User: The target is the uncharacterized 17.5 kDa protein in the tk-vs intergenic region of Enterobacteria phage T4: MIVKYIKGDIVALFAEGKNIAHGCNCFHTMGSGVAGQLTKAFPKILEADKLQTEWGDVTKLGSYSVYEKYFRTHKAYCFNLYTQFQPGPNFEYSALMNCMLELNEFGENKLIKPTIYMPRIGAGIGKGNWDIIEGILDTYSSKLEIVIVDWEPLL

The starting nanobody, numbered sequentially along its chain, is: QLQLVESGGGLVQAGGSMRLSCAASGSISILPMGWHRQAPGKQRELVAAIVAEYTKYDDSVKGRFTISRDNTKNTVYLQMNSLKVEDTAVYYCARIRRPGGPLYYYWGQGTQVTVSS

Here is the predicted structure of the unmutated complex.
Amino acid sequence: MIVKYIKGDIVALFAEGKNIAHGCNCFHTMGSGVAGQLTKAFPKILEADKLQTEWGDVTKLGSYSVYEKYFRTHKAYCFNLYTQFQPGPNFEYSALMNCMLELNEFGENKLIKPTIYMPRIGAGIGKGNWDIIEGILDTYSSKLEIVIVDWEPLL
Amino acid sequence: QLQLVESGGGLVQAGGSMRLSCAASGSISILPMGWHRQAPGKQRELVAAIVAEYTKYDDSVKGRFTISRDNTKNTVYLQMNSLKVEDTAVYYCARIRRPGGPLYYYWGQGTQVTVSS
């Protein structure tokens, strides 16, 4: 369930040991947007995409790859959610639904309901409708706590 | 738990056609779905997939096989044309899951396809 909206920096949250998720395409490209910022700071996020999935394989659409980052007392997860096939304005609502089905099962296997920080997945470059995306995130996340992280514009 | 039941297999002569069906116990409209096969002495392999609006085929069946689905019947189909002896296998329908994920692949009994020369 979405439990709150915050303003913040998802890169900093991952660096602090929070679990995060972001949308990506199926072609191993993370050069722009949130994915670009994340992979610039954590190249292993893209490495996980490349090691766990094949370039241009449509069968990964609606699944995820994961980078596990180890901290002294725990591990944190970065989930690469395949919410679109092609790069650009090609967000797919059914892909997000399947990503959330898979991610909710990750939460089902945890003793404590995990908190996952994420941007407004699909609403930016992907050109998805956030009201619909928010409804999907709430509907398919009974075993998760979701925090939406809004980036402040730089002035 | 989604249940999948394959049907439509049997004996067919090389060059013939056959249609397999996979009946689901619930909605499959948003699920990645696939047909797999296992020939004697070989590992199970993905033959065809339908994911959202996209389809994917193994090179050995491309142009001969067509995957489709009917969301009103919760059914996935595999139309197999120009069948070859090498297509002889047990065919399984499955929901496609993330690689290395939980062991929630439920392989049913499958349906035997035998292509005679």

Advisor: All the structures and binding effects discussed here are computed predictions, not measurements.

User: Does the candidate with V51I bind the target more tightly than the starting nanobody?

Advisor: No; predicted binding is weaker. The binder's V51, in CDR2, rests against target V58 and L61. Isoleucine keeps those contacts and reaches target T59, but binder I96 leaves T59, and binder R98 loses a backbone hydrogen bond to target E102. Although other contacts form, the extra bulk may unsettle the fit. The starting design remains the parent sequence.

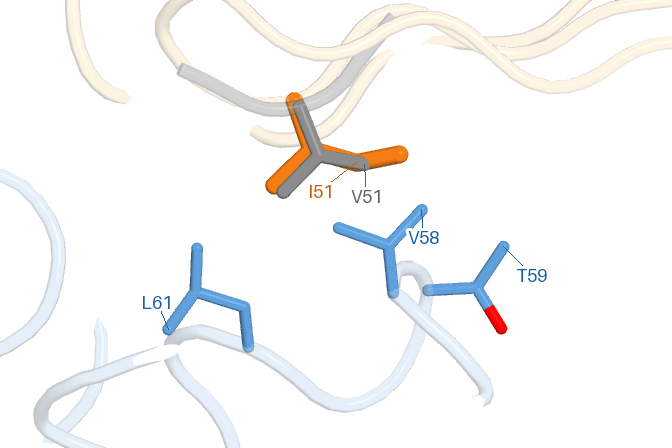
V51I is shown beside target V58, T59 and L61, with the old side chain gray, the new one orange and target residues blue. Throughout, dashed lines are the polar contacts of just the one model drawn; some don't hold up in repeat predictions, and the text doesn't count them.

User: Does R95Y confer improved recognition of the target?

Advisor: No, predicted recognition worsens. In CDR3, binder R95 only grazes target N98 and L101, yet with tyrosine the binder cannot be placed reliably. Those faint contacts do not explain the loss, though removing a positive charge may matter. R95 stays.

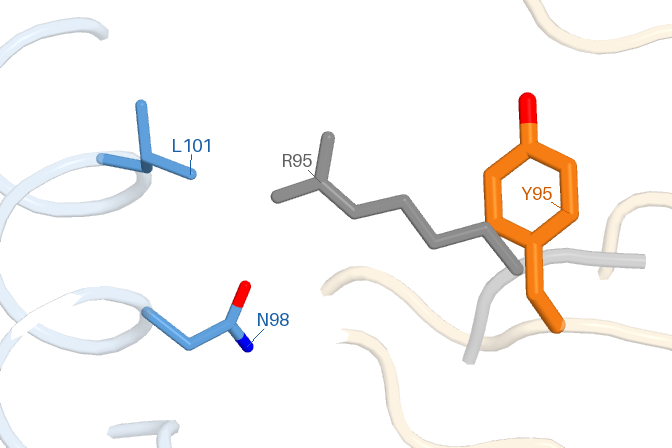
R95Y is shown with target N98 and L101.

User: Does R97K compromise recognition of the target?

Advisor: No, modelled recognition is about the same. The binder's R97, in CDR3, forms salt bridges with target E102 and E105, while lysine keeps only E105. Binder R98 gains a salt bridge to target D57, which may compensate. The change is not kept.

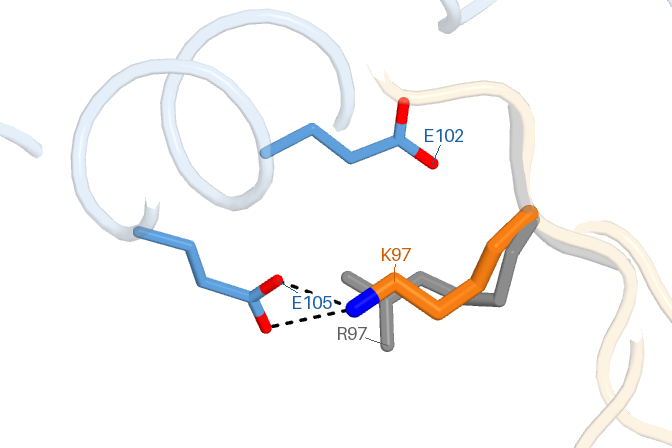
R97K is shown with target E102 and E105.

User: True or false: with R97H, the binder no longer binds as well as the parent sequence.

Advisor: False; it is predicted to bind about as well. Histidine replaces the salt bridges to target E102 and E105 with hydrogen bonds. Binder R95 now pairs with target E102, and binder R98 with target D57, so the neighboring arginines may make up for the lost charge. The parent sequence keeps R97.

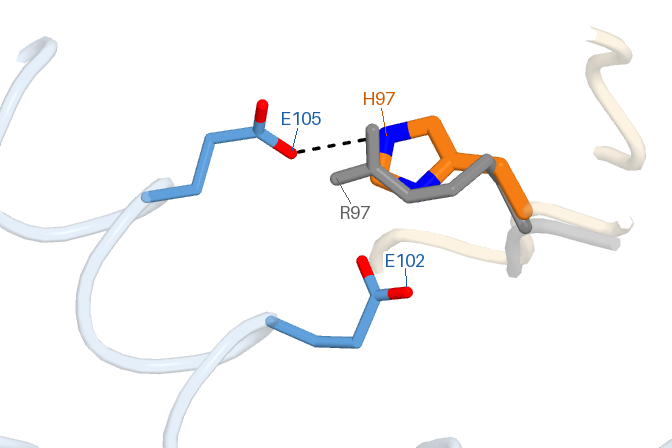
R97H is shown with target E102 and E105.

User: What is the net effect on binding of K56Q?

Advisor: A large predicted loss. The binder's K56, in CDR2, forms a salt bridge with target D57. Glutamine is polar but neutral, and the candidate has no dependable binding arrangement, suggesting that the charge pair helps position the nanobody. K56 stays.

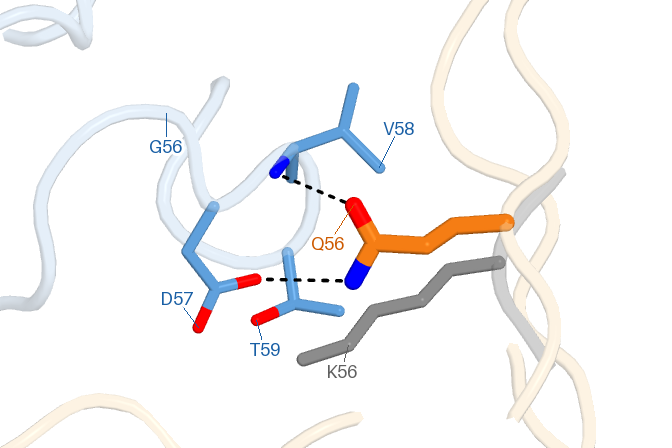
K56Q is shown with target G56, D57, V58 and T59.

User: Does the K56N candidate bind more tightly than the parent sequence?

Advisor: No; binding is predicted to be far weaker. Asparagine is shorter and also neutral, so it cannot form the salt bridge to target D57, and the binder's placement is again uncertain. Both amides point to a need for lysine's charge, its reach or both. The change is dropped.

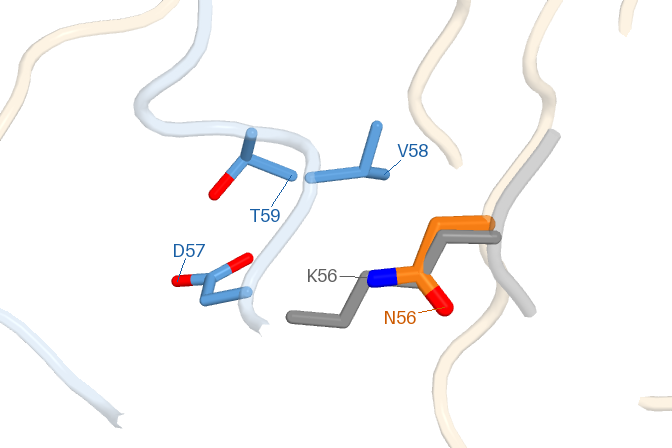
K56N is shown with target D57, V58 and T59.

User: Does R98F improve recognition of the target?

Advisor: No; predicted recognition is essentially unaffected. Binder R98, in CDR3, lies against target Y64 and E102, with a backbone hydrogen bond to the latter. Phenylalanine contacts target T59 instead, while binder P99 takes over the packing against target Y64 and E102, perhaps evening the trade. R98 stays.

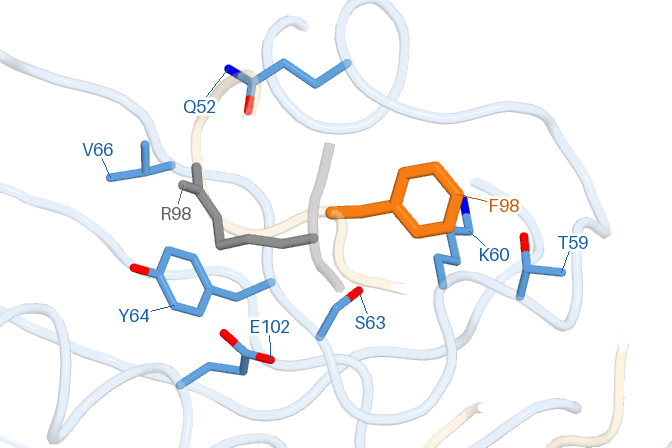
R98F is shown with target residues including T59, Y64 and E102.

User: Does P32V compromise recognition?

Advisor: No, predicted recognition improves. In CDR1, binder P32 touches target N98, whereas valine sits against target T59. CDR3 gives up some contacts but gains salt bridges from binder R95 to target E102 and from binder R98 to target D57. R98 also hydrogen bonds to the backbone of target Q52. Replacing the rigid proline may let the loops settle more favorably. P32V enters the parent sequence.

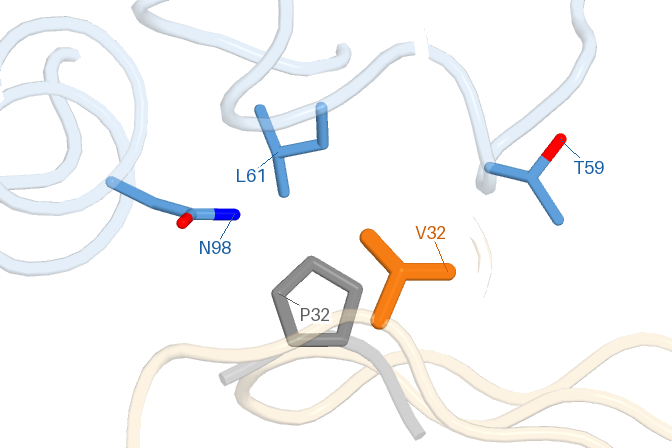
P32V is shown with target T59, L61 and N98.

User: True or false: with V51A, the binder no longer binds as well as this new parent sequence.

Advisor: False; computed binding is about equal. Alanine still contacts target V58 and L61, as valine does. Elsewhere, binder I96 regains target T59, while binder R95 trades its salt bridge with target E102 for a hydrogen bond to target N98. Gains and losses appear to cancel, and the parent sequence is unchanged.

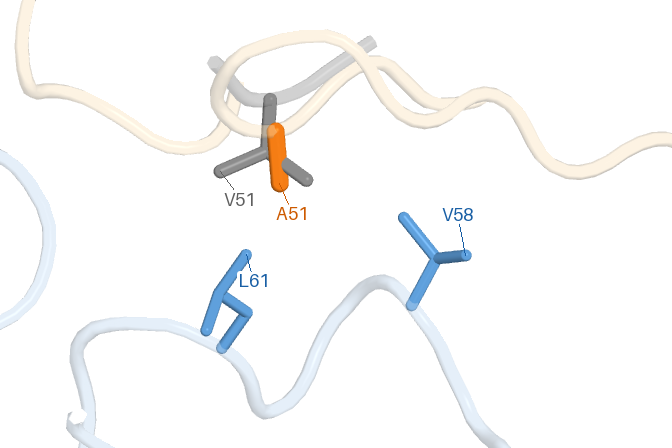
V51A is shown with target V58 and L61.

User: What is the net effect of adding L31F to the parent sequence?

Advisor: A net gain in predicted binding. Binder L31, in CDR1, scarcely reaches target N98, but phenylalanine packs against target L101. The larger ring probably covers hydrophobic surface that leucine leaves unused. Binder P99 also gains contact with target E102, although binder Y54 loses its hydrogen bond to target E92. L31F is carried forward with P32V.

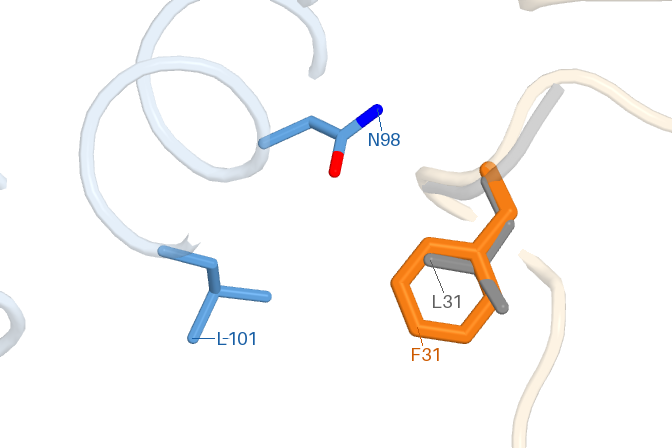
L31F is shown with target N98 and L101.

User: With F31 in place, does the V51A candidate bind more tightly than the parent sequence?

Advisor: Yes, it is predicted to bind more tightly. Alanine gives up valine's contact with target V58 but keeps L61, and binder I96 gains target T59. This time the salt bridge from binder R95 to target E102 survives, which may explain why a previously neutral change now helps. V51A joins the parent sequence.

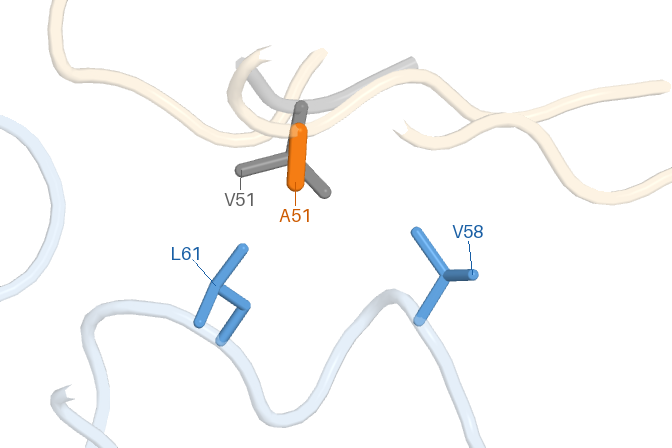
V51A is shown with target V58 and L61.

User: Does V32H confer improved recognition?

Advisor: No, predicted recognition worsens sharply. Where binder V32 simply rests on target T59, histidine hydrogen bonds to the backbone of target T59 and L61 and also contacts G62. However, binder I30 loses its backbone hydrogen bond to target N98, and binder A51 loses target L61. The ring may wedge its neighbors away despite making more contacts itself. V32 stays.

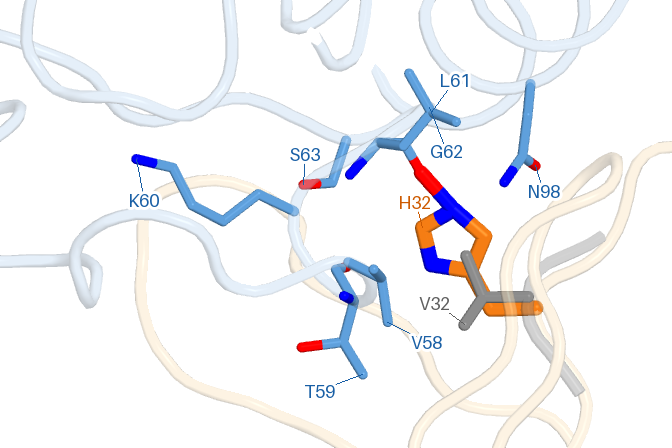
V32H is shown with target residues including T59, L61, G62 and N98.

User: Does G100F compromise recognition of the target?

Advisor: Yes, modelled recognition is compromised. Binder G100, in CDR3, shares a backbone-to-backbone hydrogen bond with target Y64. Phenylalanine exchanges it for packing against target Y64, V66 and F79, while binder R97 and P99 stop packing against target E102. Glycine's flexibility may allow a loop shape that a bulky residue disturbs. The change is dropped.

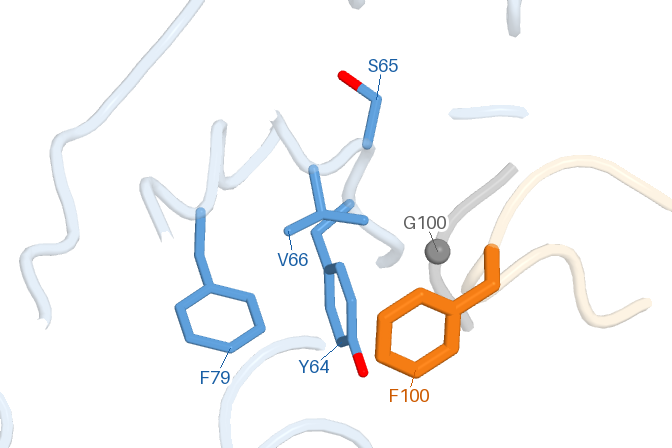
G100F is shown with target Y64, S65, V66 and F79.

User: True or false: with G100Y, the binder no longer binds as well as the parent sequence.

Advisor: True, it is expected to bind slightly less well. Tyrosine also loses glycine's backbone bond to target Y64, but contacts target V66 and F106 and hydrogen bonds to target E68. Binder P99 gains a backbone hydrogen bond to target Y64. These polar contacts may soften the cost of the ring. G100 stays.

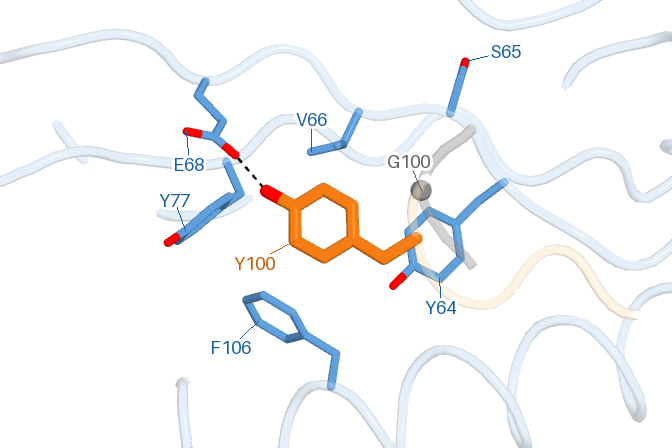
G100Y is shown with target residues including Y64, V66, E68 and F106.

User: What is the net effect of R97K on the current parent sequence?

Advisor: A slight predicted loss. Lysine still touches target E102 and pairs with target E105, but lacks arginine's salt bridge to E102. Binder R95 loses its bridge to that glutamate too, and binder F31 leaves target L101. The pairing of binder R98 with target D57, a possible compensation earlier, is already present here. R97 stays.

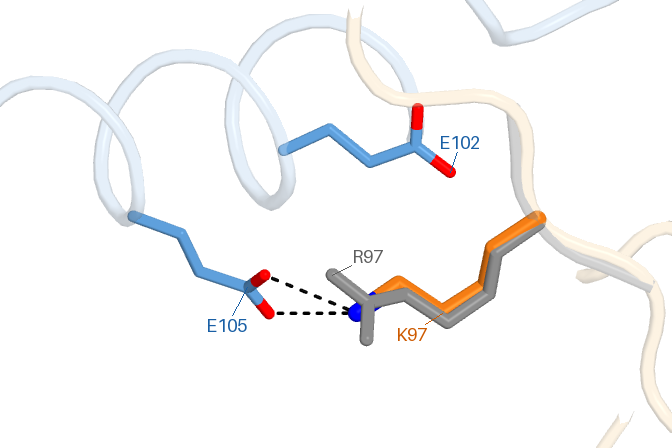
R97K is shown with target E102 and E105.

User: Does the Y54I candidate bind more tightly than the parent sequence?

Advisor: No; computed binding is much weaker. Binder Y54, in CDR2, spans target V58, L61 and F85, while isoleucine misses L61. Binder K56 also loses its salt bridge to target D57, and binder F31 loses target L101. Hydrophobicity alone seems insufficient, as the broad ring may also keep its neighbors aligned. Y54 is retained.

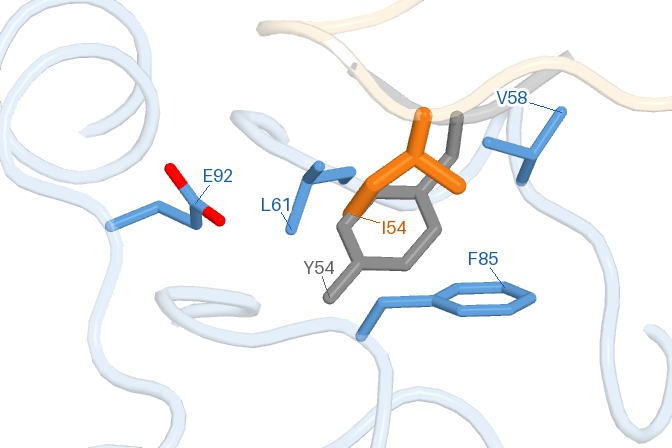
Y54I is shown with target V58, L61, F85 and E92.

User: Does A52N improve recognition of the target?

Advisor: No, predicted recognition is far worse. Binder A52, in CDR2, only brushes target L61, E92 and S94. Asparagine hydrogen bonds to target E92 and S94, while binder R97 and P99 lose their packing against target E102. The contacts do not readily explain so large a loss, though stripping water from an amide in a tight space could be costly. A52 stays.

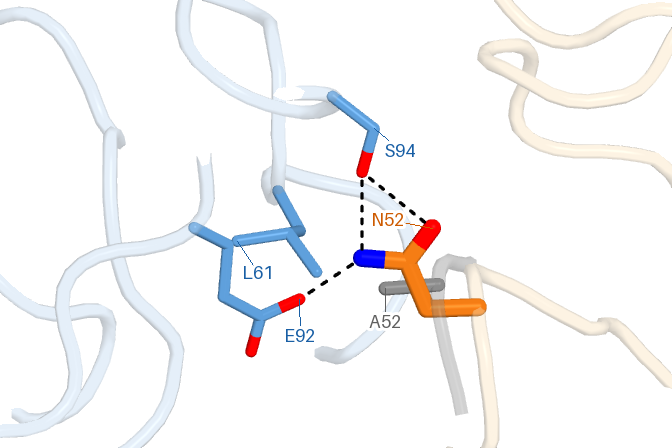
A52N is shown with target L61, E92 and S94.

User: Does R98T compromise recognition?

Advisor: Yes, predicted recognition is severely compromised. In this parent sequence, binder R98 forms a salt bridge with target D57, hydrogen bonds to the backbones of target Q52 and Y64, and lies against target S63. Threonine offers only a hydrogen bond to S63, and is probably too short to span this surface. The change is dropped.

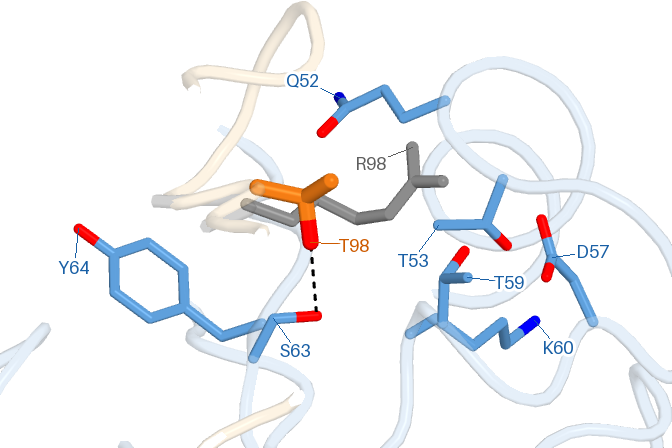
R98T is shown with target residues including Q52, D57, S63 and Y64.

User: Which design comes out best overall?

Advisor: The nanobody carrying L31F, P32V and V51A, which has a confidently modelled interface and is predicted to bind far better than the starting design: QLQLVESGGGLVQAGGSMRLSCAASGSISIFVMGWHRQAPGKQRELVAAIAAEYTKYDDSVKGRFTISRDNTKNTVYLQMNSLKVEDTAVYYCARIRRPGGPLYYYWGQGTQVTVSS

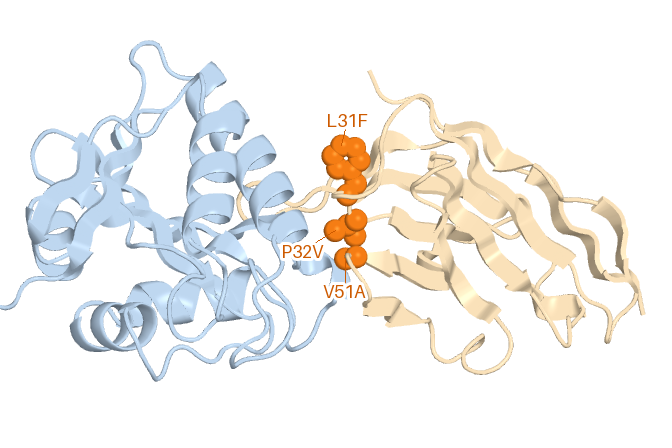
The final complex is shown with the target pale blue, the binder pale orange and the side chains that differ from the start as orange spheres.

User: What does this target want from a binder?

Advisor: The predictions favor well-fitted hydrophobic side chains alongside positive charges. Binder I30 and F31 cover the target helix bearing S94, M97 and L101, and the ring of binder Y54 covers target V58, L61 and F85. Binder V32 and I96 meet target T59. For charge, binder K56 and R98 pair with target D57, binder R95 with target E102, and binder R97 with target E102 and E105. Binder position 97 is fairly tolerant, and position 98 accepts phenylalanine in the starting design.

The predictions also favor compact binder residues: valine at 32, alanine at 52, glycine at 100 and, once F31 is present, alanine at 51. They disfavor neutral amides at 56, isoleucine at 51 or 54, tyrosine at 95, threonine at 98, and added bulk at 32, 52 or 100, even when the larger side chain makes new contacts.